Reading the edits to a minibinder for Rpo11

The target is Rpo11, a subunit of DNA-directed RNA polymerase, from Methanomassiliicoccales. Its binding site spans strands near the start of the chain and neighbouring helices, with hydrophobic surface bordered by charged side chains. Every structure and binding effect described here is computed, not measured.

Target sequence: MEIHLVEKTEKTIKISFKEPDSTLIMPILDELDKNKDVKIVRYVDSHPELVEPMLIVEMREGSPVDAVKEAAMAVSQFFSAVETA

Starting binder, 93 residues: SEKAKYRKHRRIIKIAVLRRLLKWLREIRELNKEANGEEEEEEVIEEIEKELEGENEPITQEEINKSVDVAIEYWKKTGAIPPKKLPILKGLQ

Backbone model:
Amino acid sequence: MEIHLVEKTEKTIKISFKEPDSTLIMPILDELDKNKDVKIVRYVDSHPELVEPMLIVEMREGSPVDAVKEAAMAVSQFFSAVETA
Amino acid sequence: SEKAKYRKHRRIIKIAVLRRLLKWLREIRELNKEANGEEEEEEVIEEIEKELEGENEPITQEEINKSVDVAIEYWKKTGAIPPKKLPILKGLQ
Repeated sequence: MEIHLVEKTEKTIKISFKEPDSTLIMPILDELDKNKDVKIVRYVDSHPELVEPMLIVEMREGSPVDAVKEAAMAVSQFFSAVETA
Repeated sequence: SEKAKYRKHRRIIKIAVLRRLLKWLREIRELNKEANGEEEEEEVIEEIEKELEGENEPITQEEINKSVDVAIEYWKKTGAIPPKKLPILKGLQ
């Protein structure tokens, strides 16, 4: 999976994906959707043959990159907890 | 035993997710560095690297697919996972 920065502002990040890995994207979207500081999270995949899929994160408060890091940590912790029985 | 098999398959799922997540986070770090001209410490990356310490064997997509199937069937039998988490696991396949 290869990613490219389409847009980055104080409150918005747009990342496009070449050959997206739904394994990562779906859990990350779920965690971002739970984050109260995230205003909008969308994964646009309407025409993958014409336009690369795109993750869009718009913040109410704070950095969009920090929100993605927090989502990544939450995904890591969830799967760590799933290992134990 | 069934519980031991289940734990093995959960471990495969964990490692597969963390390896992919680590790759993604490293790419984001490089993109952010290029955009801002600064590199910040990444505690998330360090924590995932610690979790993967000693895990060097490759895991095939076939092993991942099997492990997800086994884990989903086990959770269905035991009621251990909410249905809303199932789409996330199926995304691994």

Edited residues belong to the binder, and the residues they touch belong to the target. Each mutant is built on and compared with the current lead, initially the starting binder.

What happens with glycine in place of Val17 and phenylalanine in place of Trp75? Val17, in helix 1, touches target Phe79; Trp75, in helix 3, touches Val82.

Result: The mutant is predicted to bind far better and becomes the current lead. Gly17 only grazes the target, Phe75 reaches Val82 and Ala85, and binder Leu18 now meets Phe79. Less bulk may let the helices settle, though neither edit is tested alone.

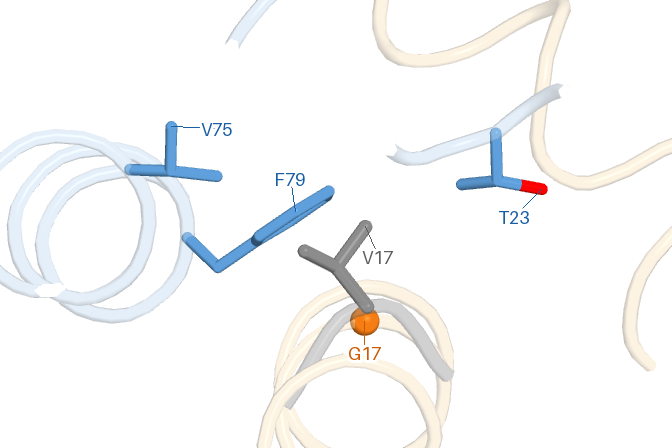
Glycine (orange) in place of Val17 (gray), with target Thr23, Val75 and Phe79 in blue. Each close-up shows one of several predicted models, with close polar atoms joined by dashes; the text counts only contacts that most of the models share.

What does phenylalanine in place of Arg10 do? This helix 1 arginine lies against target Val82 and Glu83 and hydrogen-bonds to the Glu83 backbone.

Result: Predicted binding is worse. The ring touches both residues but cannot make the hydrogen bond, a likely cost. Binder Lys3 also loses its bond to the Thr84 backbone.

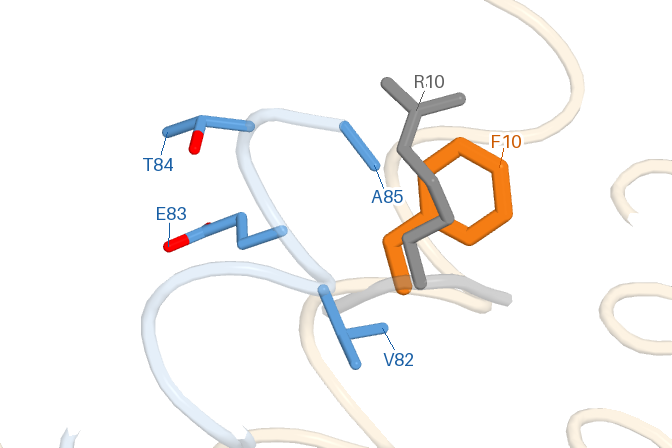
Phenylalanine in place of Arg10, beside target Val82 and Glu83.

How about tryptophan in place of Arg10 and phenylalanine in place of Ile28? Arg10 bonds to target Glu83, while Ile28, further along helix 1, just brushes Ile3 and Val68.

Result: This pair is predicted to bind worse. Phe28 reaches target Ile13, Ile15, Val65 and Val68, but the bonds to the Glu83 and Thr84 backbone disappear, which may outweigh that packing.

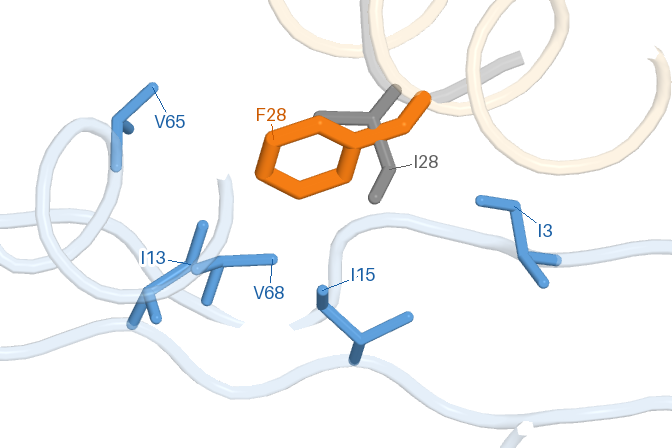
Phenylalanine in place of Ile28, among target Ile13, Ile15, Val65 and Val68.

What follows from methionine in place of Arg10 and glutamate in place of Val44? Arg10 holds the target's Glu83 backbone; Val44, in helix 2, touches Met73.

Result: The mutant is predicted to bind far worse. Met10 keeps the packing without the hydrogen bond, and Glu44 touches target Lys69 and Met73. The missing bond and a charge beside methionine may both contribute.

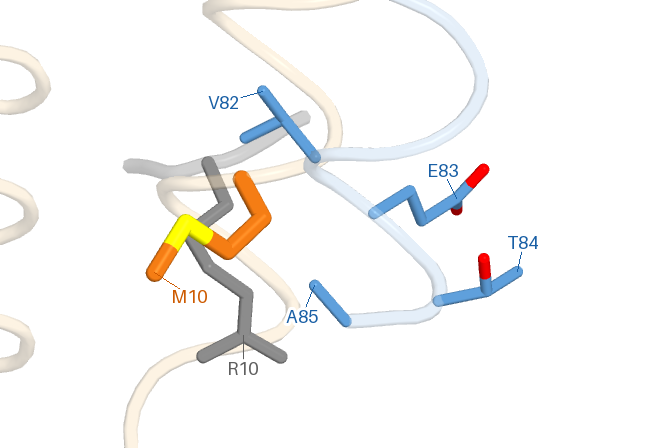
Methionine in place of Arg10, beside target Val82 and Glu83.

What about phenylalanine in place of Ile28 alone? The isoleucine scarcely reaches target Ile3 and Val68.

Result: It is predicted to bind better, and the edit joins the current lead. The ring appears to fill a hydrophobic hollow between target Ile13, Ile15, Val65 and Val68. This points to Trp10 as the liability in the earlier pairing.

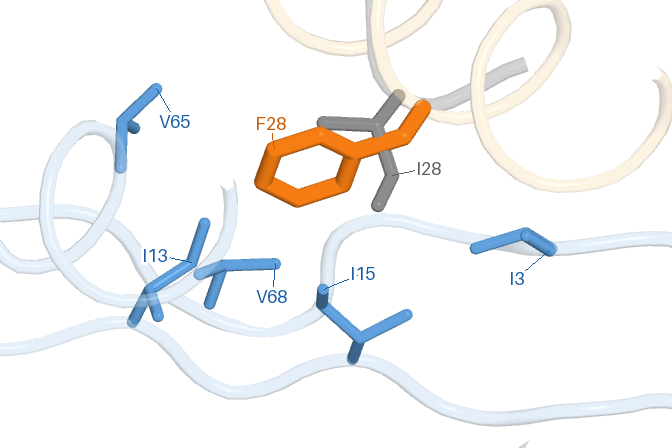
Phenylalanine in place of Ile28, with target Ile3, Ile13, Ile15, Val65 and Val68.

How does the binder fare with methionine in place of Trp24 and leucine in place of Glu27? In helix 1, Trp24 touches target Met1, Phe17, Leu24, Ile28 and Val68, and Glu27 touches Ile3.

Result: It is predicted to bind about as well, so the current lead stays. Met24 retains only Met1 and Ile28, while Leu27 covers Met1 and Ile3, perhaps compensating for the lost ring.

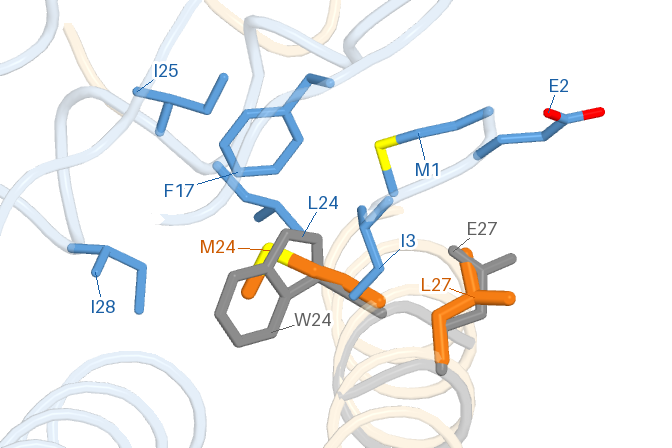
Methionine in place of Trp24 and leucine in place of Glu27, near target Met1, Ile3, Phe17 and Ile28.

What comes of phenylalanine in place of Arg10 and alanine in place of Leu31? Arg10 contacts target Val82 and Glu83; Leu31, in helix 1, rests on Ile3, His4 and Leu5.

Result: Predicted binding is far worse. Phe10 keeps only Val82, and Ala31 gives up Leu5, which binder Ala35 picks up. Losing Glu83 is a plausible cause, given the other Arg10 mutants.

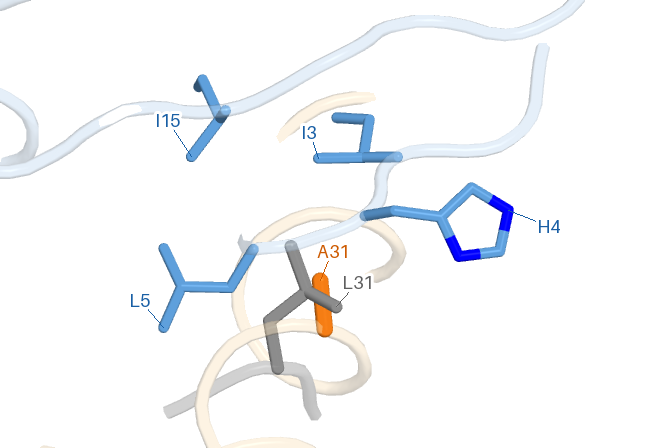
Alanine in place of Leu31, beside target Ile3, His4 and Leu5.

And tyrosine in place of Leu25 with aspartate in place of Val44? Both original residues touch target Ala72, and Val44 also touches Met73.

Result: Predicted binding is essentially unchanged, and neither edit is kept. Both new side chains reach target Lys69, which loses its salt bridge to binder Glu40. The gains and losses may cancel.

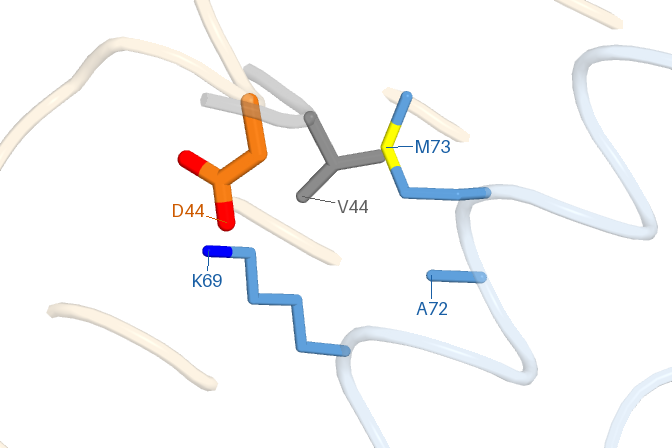
Aspartate in place of Val44, near target Lys69, Ala72 and Met73.

What is the effect of methionine in place of Arg10 and leucine in place of Glu42? Arg10 bonds to target Glu83, and Glu42, in a loop, forms a salt bridge with Lys69.

Result: The pair is predicted to bind far worse. Both replacements still touch their partners, but the hydrogen bond and salt bridge are gone. Nonpolar contact seems a poor substitute here.

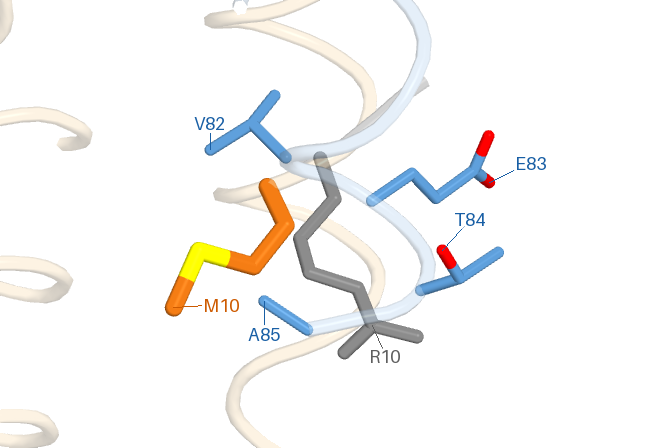
Methionine in place of Arg10, with target Val82 through Ala85.

What happens with isoleucine in place of Gly17 and phenylalanine in place of Trp24? Gly17 grazes target Phe79, and Trp24 sits in the hydrophobic patch that includes Phe17.

Result: This mutant is predicted to bind worse. Ile17 meets Phe79 as binder Leu18 loses it, and Phe24 trades target Phe17 for Ile3. Either renewed bulk at 17 or the smaller ring could be responsible.

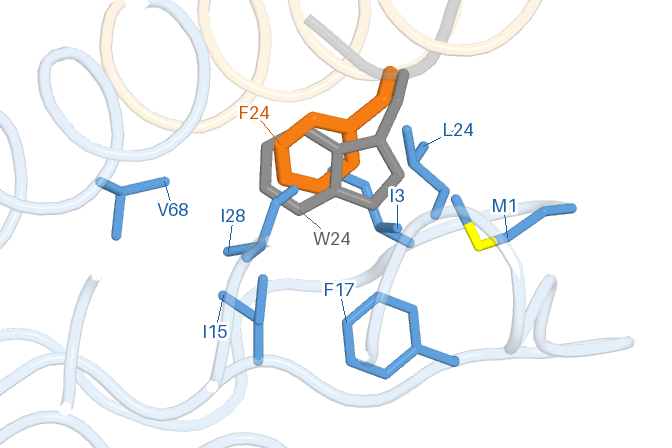
Phenylalanine in place of Trp24, among target Met1, Ile3, Phe17, Leu24 and Ile28.

How about histidine in place of Phe75 and isoleucine in place of Leu89? Phe75 touches target Val82 and Ala85; Leu89, in helix 4, touches Phe78.

Result: The prediction is for worse binding. Ile89 keeps Phe78, but the more polar His75 makes no lasting contact, so it is the likelier cause.

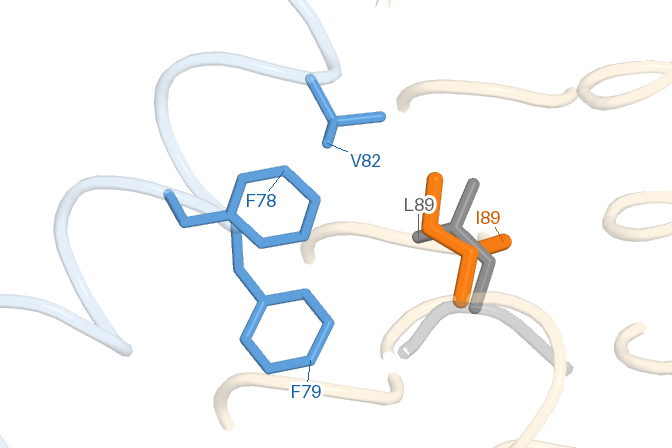
Isoleucine in place of Leu89, near target Phe78, Phe79 and Val82.

What do arginine in place of Ile81 and tyrosine in place of Ile88 do? Ile81, in a loop, touches target Phe78 and Ala85; Ile88, in helix 4, touches Pro27, Phe78 and Phe79.

Result: The mutant is predicted to bind far worse. Arg81 finds no stable partner. Tyr88 touches target Met26 and Pro27 and hydrogen-bonds to Asp30, but leaves both phenylalanines. The new bond probably cannot repay the lost hydrophobic packing.

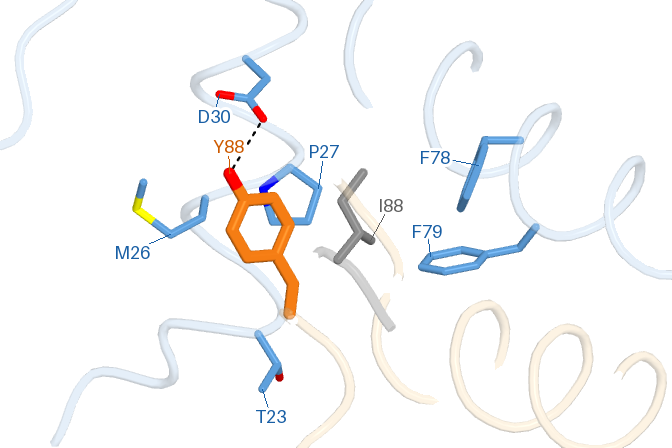
Tyrosine in place of Ile88, with target Met26, Pro27, Asp30, Phe78 and Phe79.

What about tyrosine in place of Leu25 and proline in place of Ile81? Leu25, in helix 1, meets target Ala72, and Ile81 meets Phe78 and Ala85.

Result: Binding is predicted to be worse. Tyr25 adds Lys69, while Pro81 holds no consistent contact. Since Tyr25 also appears in a neutral mutant, suspicion falls on the proline.

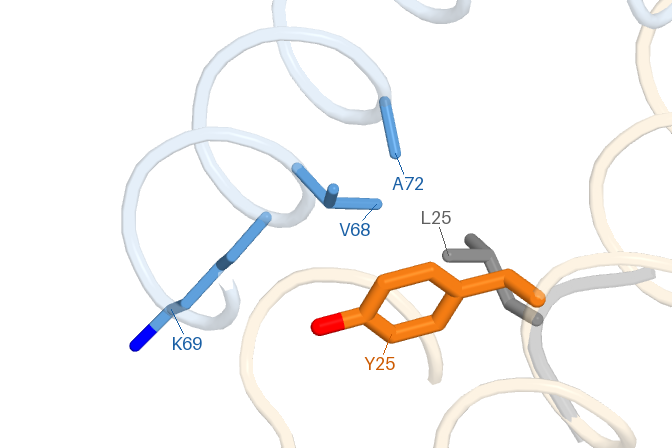
Tyrosine in place of Leu25, beside target Val68, Lys69 and Ala72.

What follows from aspartate in place of Glu47 and valine in place of Leu92? Glu47, in helix 2, touches target Met73; Leu92, in helix 4, touches Thr23 and Phe79.

Result: The pair is predicted to bind worse. Asp47 slips off Met73, and Val92 keeps only Phe79. Both edits preserve chemistry while shortening the side chain, suggesting that reach matters.

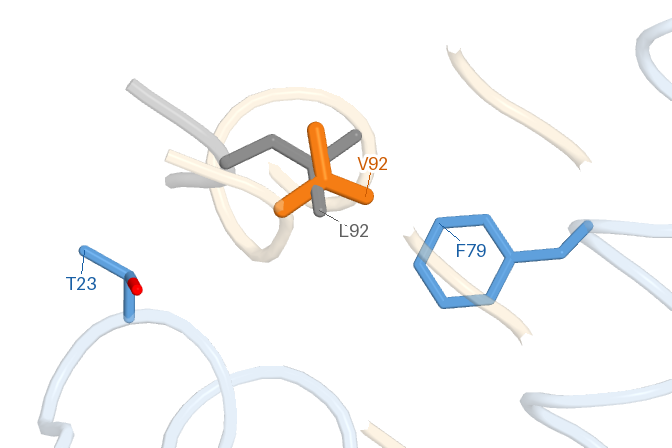
Valine in place of Leu92, near target Thr23 and Phe79.

How does phenylalanine in place of Ala80 fare? This loop alanine touches target Ala85.

Result: It is predicted to bind worse, although the ring adds target Ala81 and Val82. Binder Ile81 loses Ala85, which hints at crowding, but the contacts give no clear explanation.

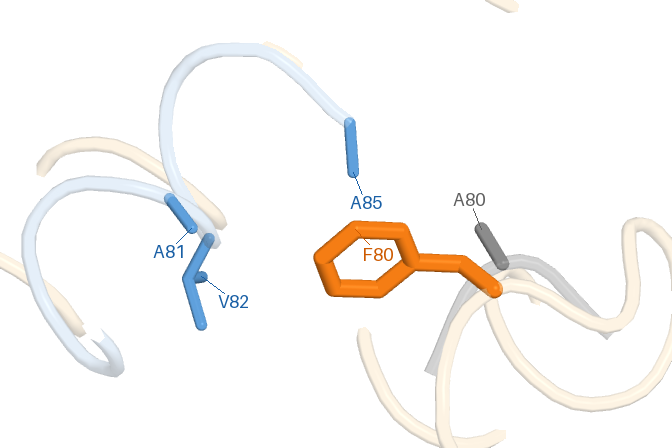
Phenylalanine in place of Ala80, beside target Ala81, Val82 and Ala85.

What comes of asparagine in place of Glu27 and aspartate in place of Phe28? Glu27 touches target Ile3, and Phe28 sits among Ile13, Ile15, Val65 and Val68.

Result: Predicted binding is far worse. Asn27 only skims Met1, and Asp28 touches just Ile3. Emptying the hydrophobic hollow and putting a charge beside it probably does most of the harm.

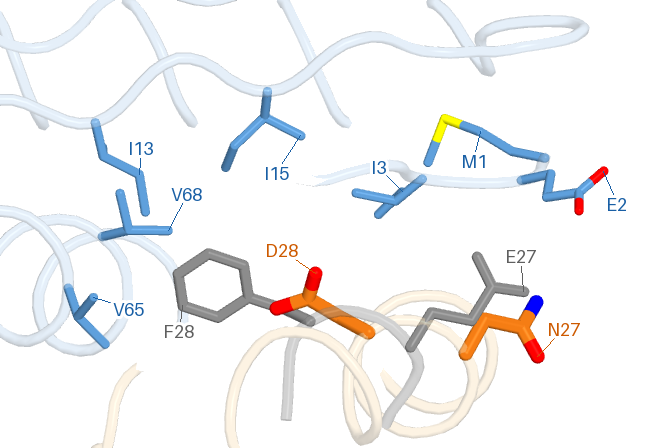
Aspartate in place of Phe28 and asparagine in place of Glu27, with target Met1, Ile3, Ile13, Ile15, Val65 and Val68.

What happens with alanine in place of Leu31 and aspartate in place of Glu42? Leu31 rests on target Ile3, His4 and Leu5, and Glu42 forms a salt bridge with Lys69.

Result: The mutant is predicted to bind better and becomes the current lead. Ala31 keeps Ile3 and His4, and Asp42 touches Lys69 without the bridge. Binder Glu27 gains Met1, binder Ala35 gains Leu5, and binder Asn32 hydrogen-bonds to Lys8. Alanine may let helix 1 approach the strand, though the edits are not separated. Its earlier pairing may have suffered mainly from Phe10.

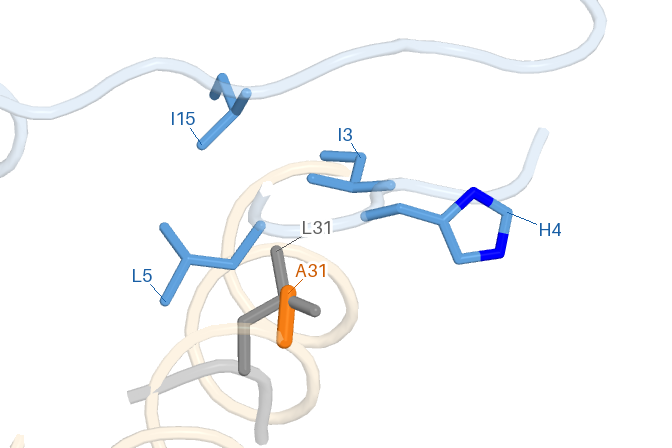
Alanine in place of Leu31, with target Ile3, His4, Leu5 and Ile15.

What is the effect of glutamate in place of Leu18 and tyrosine in place of Ile81? Leu18, in helix 1, touches target Ser76 and Phe79; Ile81 touches Phe78 and Ala85.

Result: This mutant is predicted to bind worse. Glu18 hydrogen-bonds to target Ser76 and Ser80, while Tyr81 touches Phe78 and Val82 and bonds to the backbone of Ala81 and Val82. These bonds may not offset stripping water from polar groups and losing packing against Phe79 and Ala85.

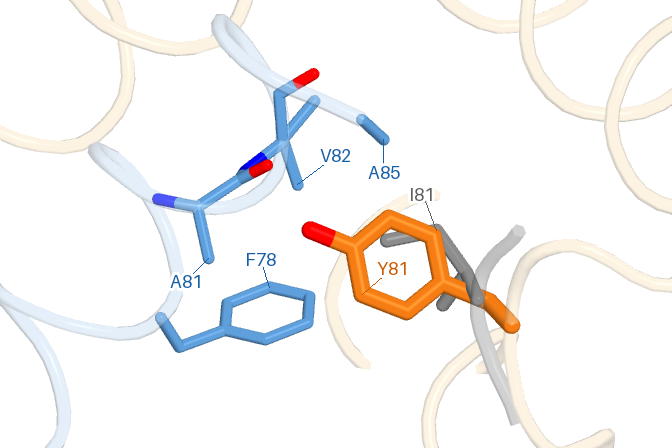
Tyrosine in place of Ile81, near target Phe78, Ala81, Val82 and Ala85.

The best design overall carries Gly17, Phe28, Ala31, Asp42 and Phe75, and is predicted to bind far better than the start, with a confidently modelled interface.

Final sequence: SEKAKYRKHRRIIKIAGLRRLLKWLREFREANKEANGEEEEDEVIEEIEKELEGENEPITQEEINKSVDVAIEYFKKTGAIPPKKLPILKGLQ

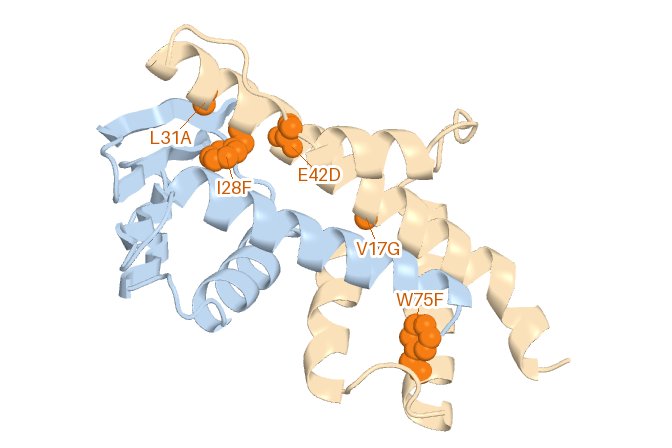
The final complex, with the target pale blue, the binder pale orange and side chains that differ from the start as orange spheres.

The predictions favor a binder whose first helix combines hydrophobic packing with a polar anchor: phenylalanine at 28 for the hollow by target Ile13 and Val68, a large hydrophobic residue at 24, and arginine at 10 for the target's Glu83 backbone. Paired edits suggest small residues at binder positions 17 and 31, phenylalanine at 75, and aliphatic side chains at 18, 81, 88 and 92 around target Phe78 and Phe79. The predictions argue against aromatic or nonpolar replacements for Arg10, a bulky ring at 80, a negative charge at 28, shortening 47 and 92 together, and trading hydrophobic packing for extra hydrogen bonds.